# Mutating a nanobody against a Kp4 domain protein from Emmonsia crescens

A surface that places hydrophobic side chains beside charges of both signs poses a double problem. A binder must cover the nonpolar groups closely enough to exclude water, while any charge it offers to one neighbour risks repelling the next. The site considered here, on the killer toxin Kp4 domain-containing protein of Emmonsia crescens, is such a surface, and the binder is a nanobody of 125 residues.

Target sequence: MKLSVVLPLVFALFAASENANRNCWGDGKCQQHGCQLEVLKKKIYGKKGGLFKIWKEGTELACCGDGEERLCAYTEKDMSMTDVTGALVNLLELGCRRCGQYDGLIIKA

Starting nanobody sequence: QVQLQESGGGLVQAGGSLRLSCAASGRTSGINAMGWFRKAPGKEREFVAAIIRSSGSIYYADSVKGRFAFSRDNAKNTVYLQMNSLKPEDTAVYYCVAKASYYDRYGKRKIKLYWGQGTQVTVSS

Predicted starting complex, target first:
């Protein structure tokens, strides 16, 4: 097995899994115990609106937890309900537990 | 801009059928979903049926499932709602809706809903 073949594959996977629009980044509050992304996702899934609901840029979608445990979701662009739910699934698949962002959906503590 | 034109409404006896049509024109390439809503006097506007353009997946409200059939003709940018076994509670103005995405001059995605003018469906006892 040649080293050059392994290195290109590893770099491609690393580049595909992280970028400025798709990450689990956040401030120090994101590293503390508190409301988890999975709980926030369930709360957002409970909202009404269906396939034609549009969340305008700058919307606070939902929050869970109190005080230092608080976790909230925001939009940085117009997003449909399917855009939001898809981004939440992708954040969890990326390995995010609390904070992160995915194509316009922002989760912060 | 997207323009939606509904047709096919009218008066029908209970148990009867109607077929609604909605033709889309204008900048239709950005349309991600099309569907139908209805508004009856004294009630909130309610979802009836929709199709997701990319997957072809079709969704129905529970109240119409099994009685209404959604279809599309992509060549004509037209969707249809076949309404069978009609009941008096189906009486409403039916609106076609399209969800479309566009990118502005800064590359930021915008999402807009476009609504038709509505077509009256009246189901008599």
């Amino acid at each position: 097995m040649k080293l050059s073949v392994v290195l290109p594959l590893v770099f491609a996977l690393f580049a595909a899994s992280e970028n400025a629009n798709r990450n689990c980044w956040g401030d120090g509050k994101c590293q503390q115990h508190g409301c988890q992304l999975e709980v926030l996702k369930k709360k957002i899934y409970g909202k009404k609106g269906g396939l034609f609901k549009i969340w305008k840029e700058g919307t606070e979608l939902a929050c869970c937890g109190d005080g230092e445990e608080r976790l909230c979701a925001y939009t940085e662009k117009d997003m449909s309900m399917t855009d939001v739910t898809g981004a939440l699934v992708n954040l969890l698949e990326l390995g995010c537990r609390r904070c992160g962002q995915y194509d316009g959906l922002i989760i912060k503590a | 801009q997207v323009q939606l034109q509904e047709s096919g409404g009218g008066l029908v006896q209970a148990g009867g059928s109607l077929r609604l049509s909605c033709a889309a024109s204008g900048r239709t390439s950005g349309i991600n979903a099309m569907g139908w809503f209805r508004k009856a006097p004294g009630k909130e506007r309610e979802f009836v049926a929709a199709i997701i353009r990319s997957s072809g997946s079709i969704y129905y409200a529970d109240s119409v499932k099994g009685r209404f059939a959604f279809s599309r003709d992509n060549a004509k940018n037209t969707v249809y709602l076949q309404m069978n076994s009609l009941k008096p509670e189906d009486t409403a103005v039916y609106y076609c809706v399209a969800k479309a995405s566009y990118y502005d001059r800064y590359g930021k995605r915008k999402i807009k809903l476009y609504w038709g003018q509505g077509t009256q469906v009246t189901v008599s006892s």

All structures and binding effects described here come from computation rather than measurement. Residues are numbered sequentially along each chain, not by an antibody scheme.

The site lies in loops, apart from target D83, which belongs to a helix. In the starting model, target F52 is surrounded by binder A33, F37, A50, V97, K99 and L113, while binder I52 and Y59 rest against target L51. The nanobody's third complementarity-determining region (CDR3) also covers target I54 and, through binder K108, R109 and K110, forms salt bridges with target E57 and D83. Each candidate is made from the running best and compared with it, beginning with this design.

## L to M at position 113

Binder L113, in CDR3, lies against target F52 and I54, and this candidate replaces it with methionine. My guess from the modelling is that the mutation weakens binding. The variant cannot be placed reliably on the target, so its contacts are unknown. A flexible, unbranched methionine may fit these two side chains less snugly than leucine, which is retained.

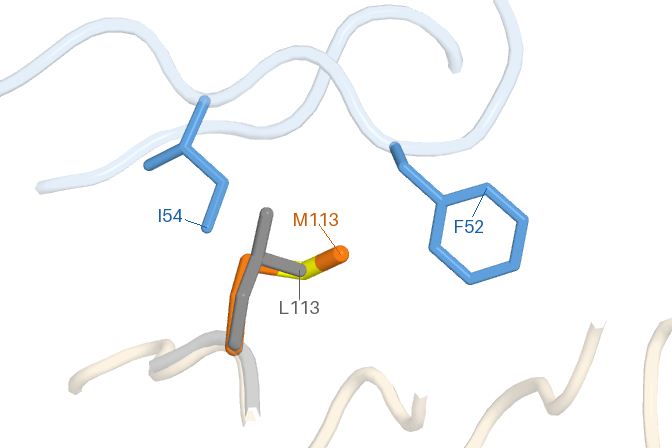
L to M at position 113, overlaid on the earlier pose near target F52 and I54, with the old side chain gray, the new one orange and target residues blue. These views use one predicted model apiece and draw its polar contacts as dashes; the description keeps to bonds found in a majority of the models.

## V to F at position 97

Binder V97, in CDR3, helps surround target F52 and here becomes phenylalanine. The prediction for this binder is that it binds the target worse. No dependable bound structure emerges, but a large ring could plausibly intrude on the space that target F52 occupies. Valine stays.

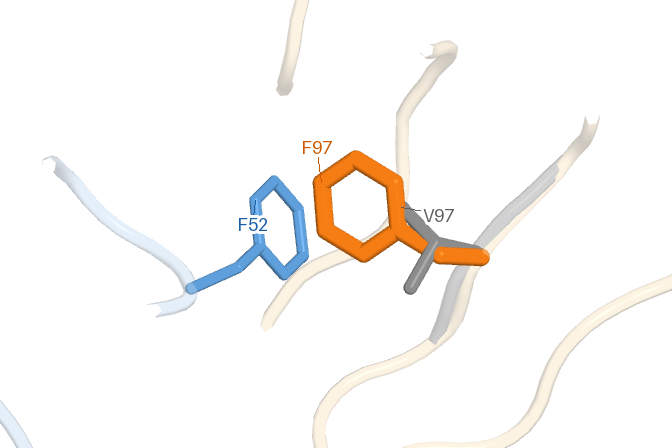
V to F at position 97, superimposed on the earlier pose beside target F52.

## Y to W at position 59, R to V at 109 and I to L at 111

Binder Y59, in CDR2, touches target L51. In CDR3, R109 pairs with target D83 close to the like charge of K77, and I111 contacts target I54, D78, M79 and S80, with a backbone hydrogen bond to D78. Seemingly, the triple variant's predicted affinity is lower than that of the running best. Its binding geometry is uncertain, and the effects of a larger ring, a removed charge and altered branching cannot be separated. None of the mutations is kept.

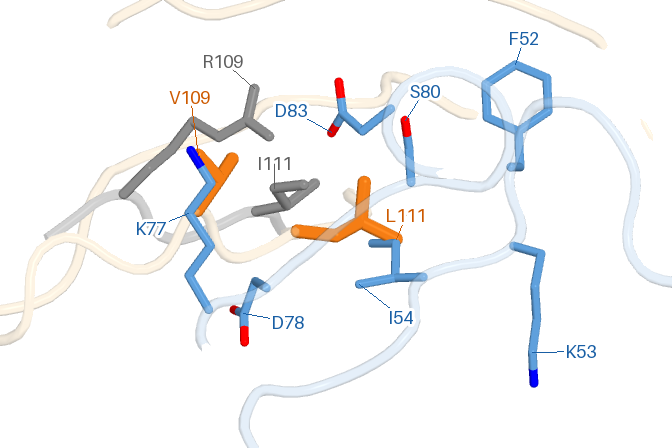
I to L at position 111 and R to V at 109, overlaid on the earlier pose with target residues including I54, K77, D78 and D83.

## I to V at position 111

Here binder I111 alone is shortened to valine, where it meets target I54 and the stretch from D78 to S80. After this mutation, the binder is expected to lose affinity relative to the running best. The model leaves the new contacts in doubt. Since valine preserves the branching but lacks one carbon, the position may need the full bulk of isoleucine, which remains.

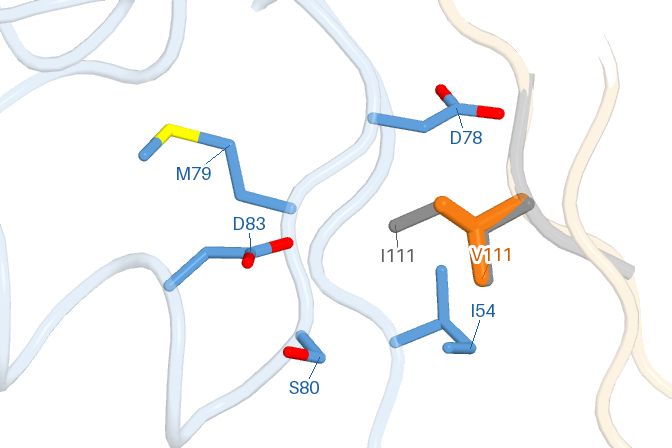
I to V at position 111, with target I54, D78, M79, S80 and D83.

## R to K at position 109

Lysine preserves the charge with which binder R109 attracts target D83 and opposes target K77. Computed affinity after the mutation stands below that of the running best, and no trustworthy complex is obtained. Positive charge alone is apparently insufficient, perhaps because lysine lacks arginine's broad, flat end group. Arginine is retained.

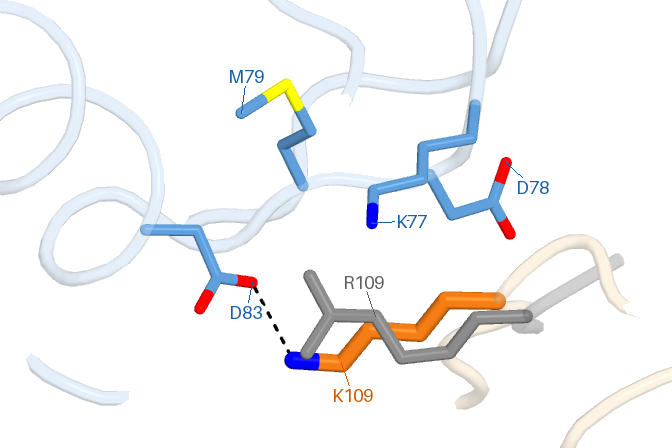
R to K at position 109, with target K77, D78, M79 and D83.

## K to R at position 99

Binder K99, in CDR3, donates a hydrogen bond to the backbone of target L51 and lies against target F52. My expectation from the model is that arginine here strengthens binding. R99 keeps both interactions and also reaches target S80. Its longer side chain probably covers more of the site while still satisfying the backbone carbonyl. This candidate becomes the running best.

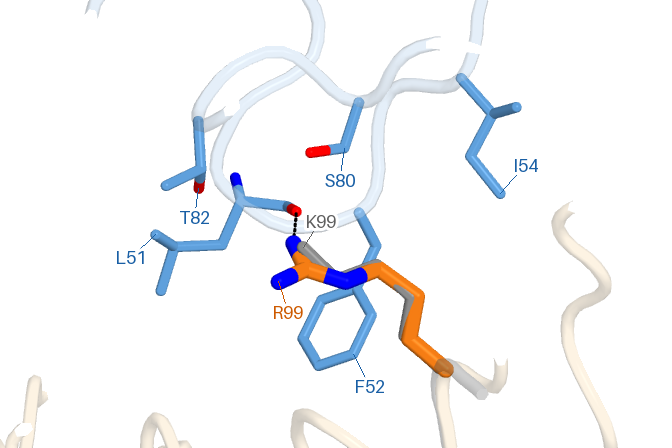
K to R at position 99, with target L51, F52, I54, S80 and T82.

## I to F at position 52

Binder I52, in CDR2, contacts target L51 and is exchanged for phenylalanine. As modelled, the mutation makes the nanobody bind the target worse. Its placement is unresolved, although a rigid ring may be harder to accommodate beside target L51 than a compact aliphatic group. Isoleucine stays.

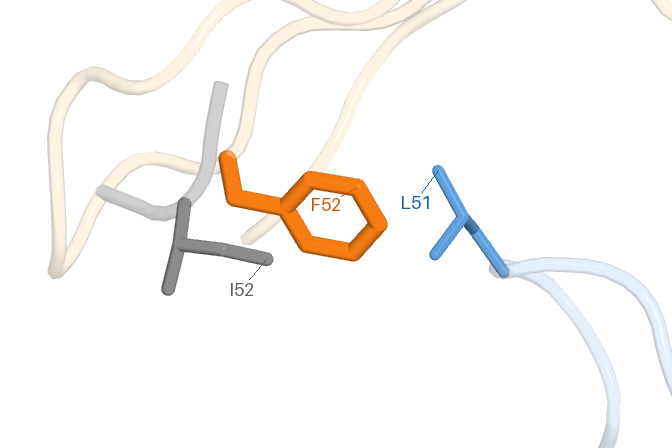
I to F at binder position 52, beside target L51.

## R to K at position 109, with R99 present

In the running best, binder R109 rests against target K77 as well as pairing with target D83, and lysine is now tried in this setting. The variant's predicted affinity appears far lower than that of the running best. Again there is no reliable structure to inspect. Lysine may preserve the repulsion from target K77 while offering it a poorer packing surface, and the mutation is discarded.

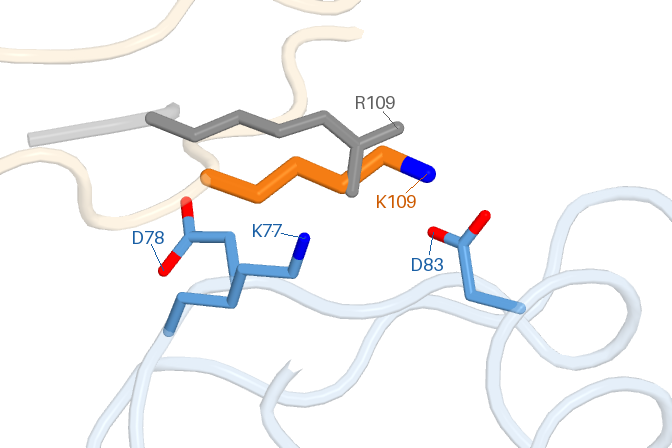
R to K at position 109, superimposed on the earlier pose with target K77, D78 and D83.

## R to Y at position 109

This candidate puts a neutral aromatic ring where binder R109 meets target K77 and D83. After the mutation, the binder is predicted to gain affinity over the running best. Y109 still lies against target K77, but both the salt bridge and the like-charge pairing disappear. Relief of repulsion, together with a flat surface against the lysine, seems to outweigh the lost attraction. Y109 is carried forward with R99.

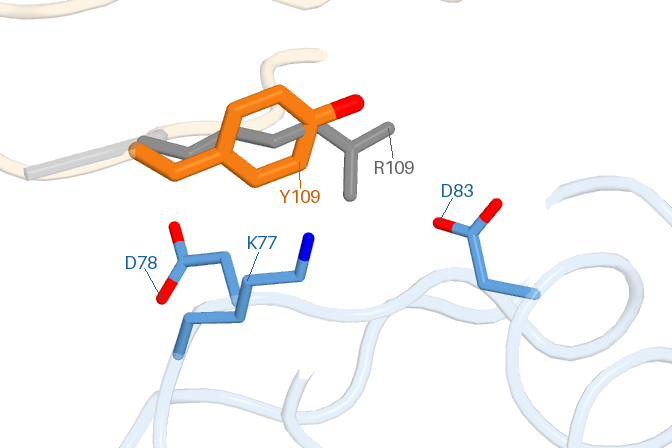
R to Y at position 109, with target K77, D78 and D83.

## I to L at position 52, Y to F at 109 and L to F at 113

Before these mutations, binder I52 touches target L51, binder Y109 touches target K77, and binder L113 touches target F52 and I54. Modelled affinity afterwards stands far below that of the running best, with no credible bound arrangement. Crowding by the ring at position 113 is conceivable, but the altered branching at 52 or the missing hydroxyl at 109 could also be responsible. All are dropped.

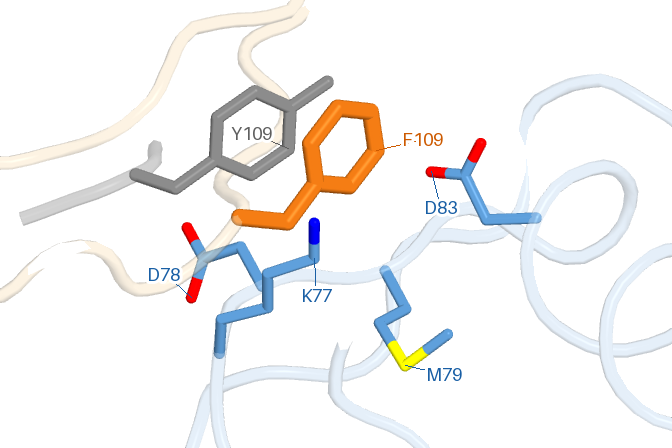
Y to F at position 109, overlaid on the earlier pose with target K77, D78, M79 and D83.

## Y to I at position 59, Y to K at 109 and L to Y at 113

This combination removes the binder's rings beside target L51 and K77 and introduces one beside target F52 and I54. My reading of the prediction is that it weakens binding greatly. The new contacts cannot be established. Lysine at position 109 is already disfavored alone, which makes it a suspect without clearing the other mutations. The running best is unchanged.

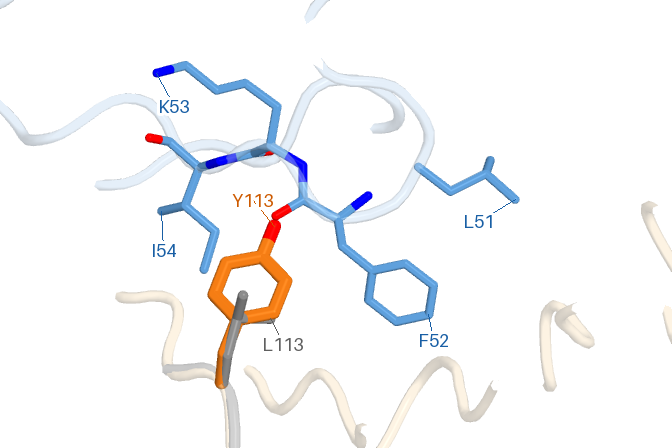
L to Y at position 113, superimposed on the earlier pose with target L51, F52, K53 and I54.

## R to F at position 99

Phenylalanine replaces binder R99, which bonds to the backbone of target L51 and contacts target F52 and S80. The computed assessment is that this makes the nanobody bind far worse. Although the model settles on no clear complex, a phenylalanine side chain cannot donate the hydrogen bond that lysine and arginine both supply, which is a likely cause. R99 is kept.

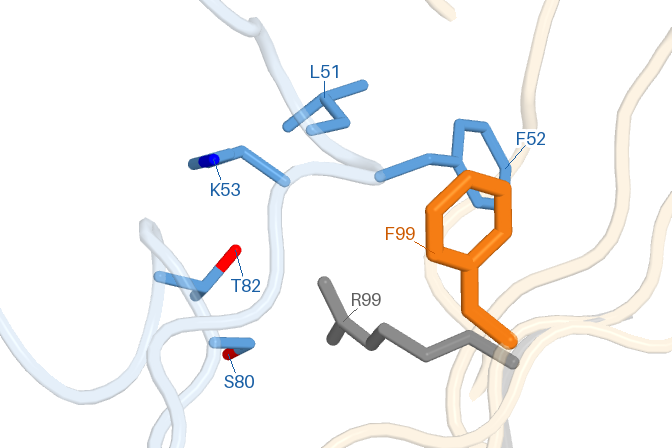
R to F at position 99, overlaid on the earlier pose with target L51, F52, K53, S80 and T82.

## K to R at position 110

Binder K110, in CDR3, only grazes target E57 and D78 in the running best, and here becomes arginine. Seemingly, the variant's predicted affinity is higher. R110 forms salt bridges with both acidic residues, though it also approaches the positive target K56. Its longer reach and distributed charge probably let it span the carboxylates at a tolerable cost in repulsion. R110 joins the running best.

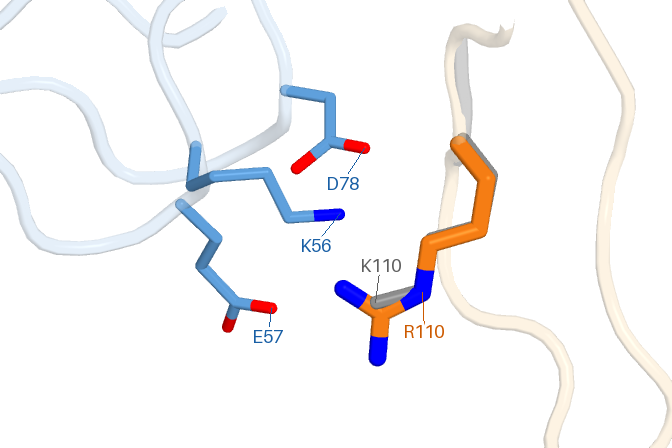
K to R at position 110, with target K56, E57 and D78.

## M to I at position 34

Binder M34, in CDR1, makes only marginal contact with target F52. After its mutation to isoleucine, the binder is expected to show roughly the same affinity as the running best. I34 is just as peripheral, which may explain the indifference, and a new contact between framework F47 and target L51 brings no evident benefit. The candidate is not adopted.

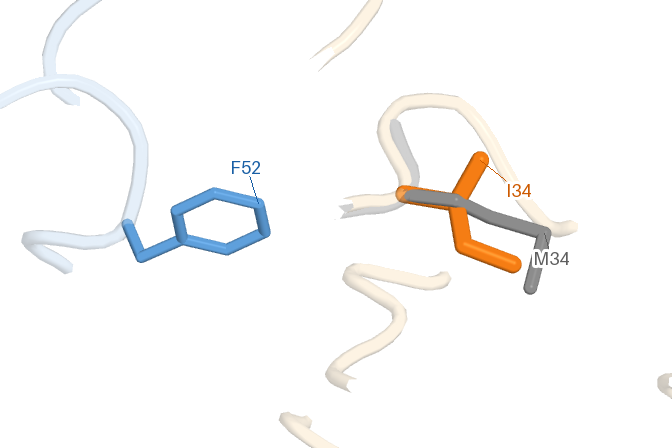
M to I at position 34, near target F52.

## A to V at position 33, M to I at 34 and K to E at 112

In CDR1, binder A33 contacts target F52 and binder M34 brushes it, while K112 in CDR3 has no persistent partner. Predicted affinity after these mutations stands above that of the running best.

V33 reaches target L51 as well as F52, and I34 remains marginal. E112 forms a salt bridge with target K56, despite lying near the negative target D78. Elsewhere, binder F47 meets target F52, and binder I111 gains a backbone hydrogen bond to target K56. Since I34 alone changes little, fuller packing at position 33, the charge reversal at 112, or both probably contribute, but neither is isolated. All three mutations are carried forward.

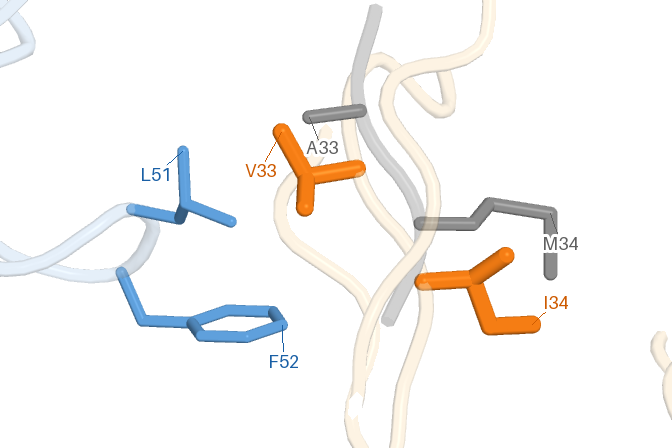
A to V at position 33 and M to I at 34, with target L51 and F52.

## V to L at position 33, A to S at 98 and I to T at 111

Binder V33 covers target L51 and F52, and A98 in CDR3 scarcely reaches the latter. Binder I111 lies against target I54, D78, M79 and S80. My guess from the computation is that mutating them together weakens binding greatly.

L33 and S98 keep their predecessors' contacts. T111 retains the backbone hydrogen bonds and the contact with target I54, but no longer packs against target D78, M79 or S80. Binder I52 loses target L51, while binder F47 gains it and binder K108 settles against target E57. Poorer packing by the smaller, polar threonine would agree with the valine result at position 111, although the other mutations may share the blame. The candidate is set aside.

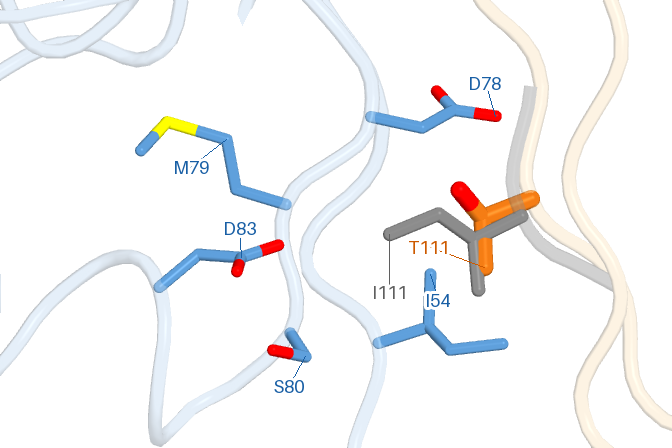
I to T at position 111, with target I54, D78, M79, S80 and D83.

## The resulting design

The best design overall carries A to V at position 33, M to I at 34, K to R at 99, R to Y at 109, K to R at 110 and K to E at 112. It is predicted to bind far better than the starting nanobody, with moderate confidence in the modelled interface.

Final nanobody sequence: QVQLQESGGGLVQAGGSLRLSCAASGRTSGINVIGWFRKAPGKEREFVAAIIRSSGSIYYADSVKGRFAFSRDNAKNTVYLQMNSLKPEDTAVYYCVARASYYDRYGKYRIELYWGQGTQVTVSS

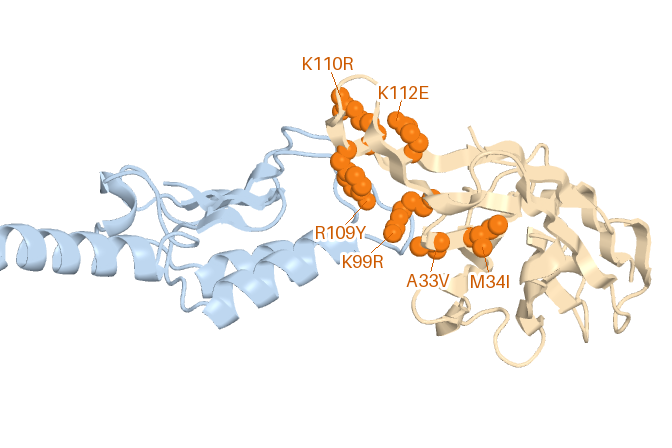
The whole final complex, with the target pale blue, the binder pale orange and the side chains that differ from the start as orange spheres.

## What the target asks of a binder

The predictions favor a close hydrophobic fit around target L51, F52 and I54, supplied by binder V33, F37, F47, A50, I52, Y59, V97 and L113. Position 99 calls for a long hydrogen-bond donor, preferably arginine. Position 111 does best with isoleucine, whose side chain packs broadly while its backbone bonds to target K56 and D78.

Among the charged residues, they favor matching each local partner: binder K108 and R110 toward target E57, with R110 also reaching D78, and a neutral tyrosine at position 109 against target K77. Glutamate at 112 complements target K56, although it, like V33, is supported only in combination.

They argue against phenylalanine at binder positions 52, 97 and 99, methionine at 113, lysine at 109 and a smaller side chain at 111. Aromatic rings at 113 and replacements for Y59 also appear in disfavored candidates, but only alongside other mutations, so the case against them is weaker.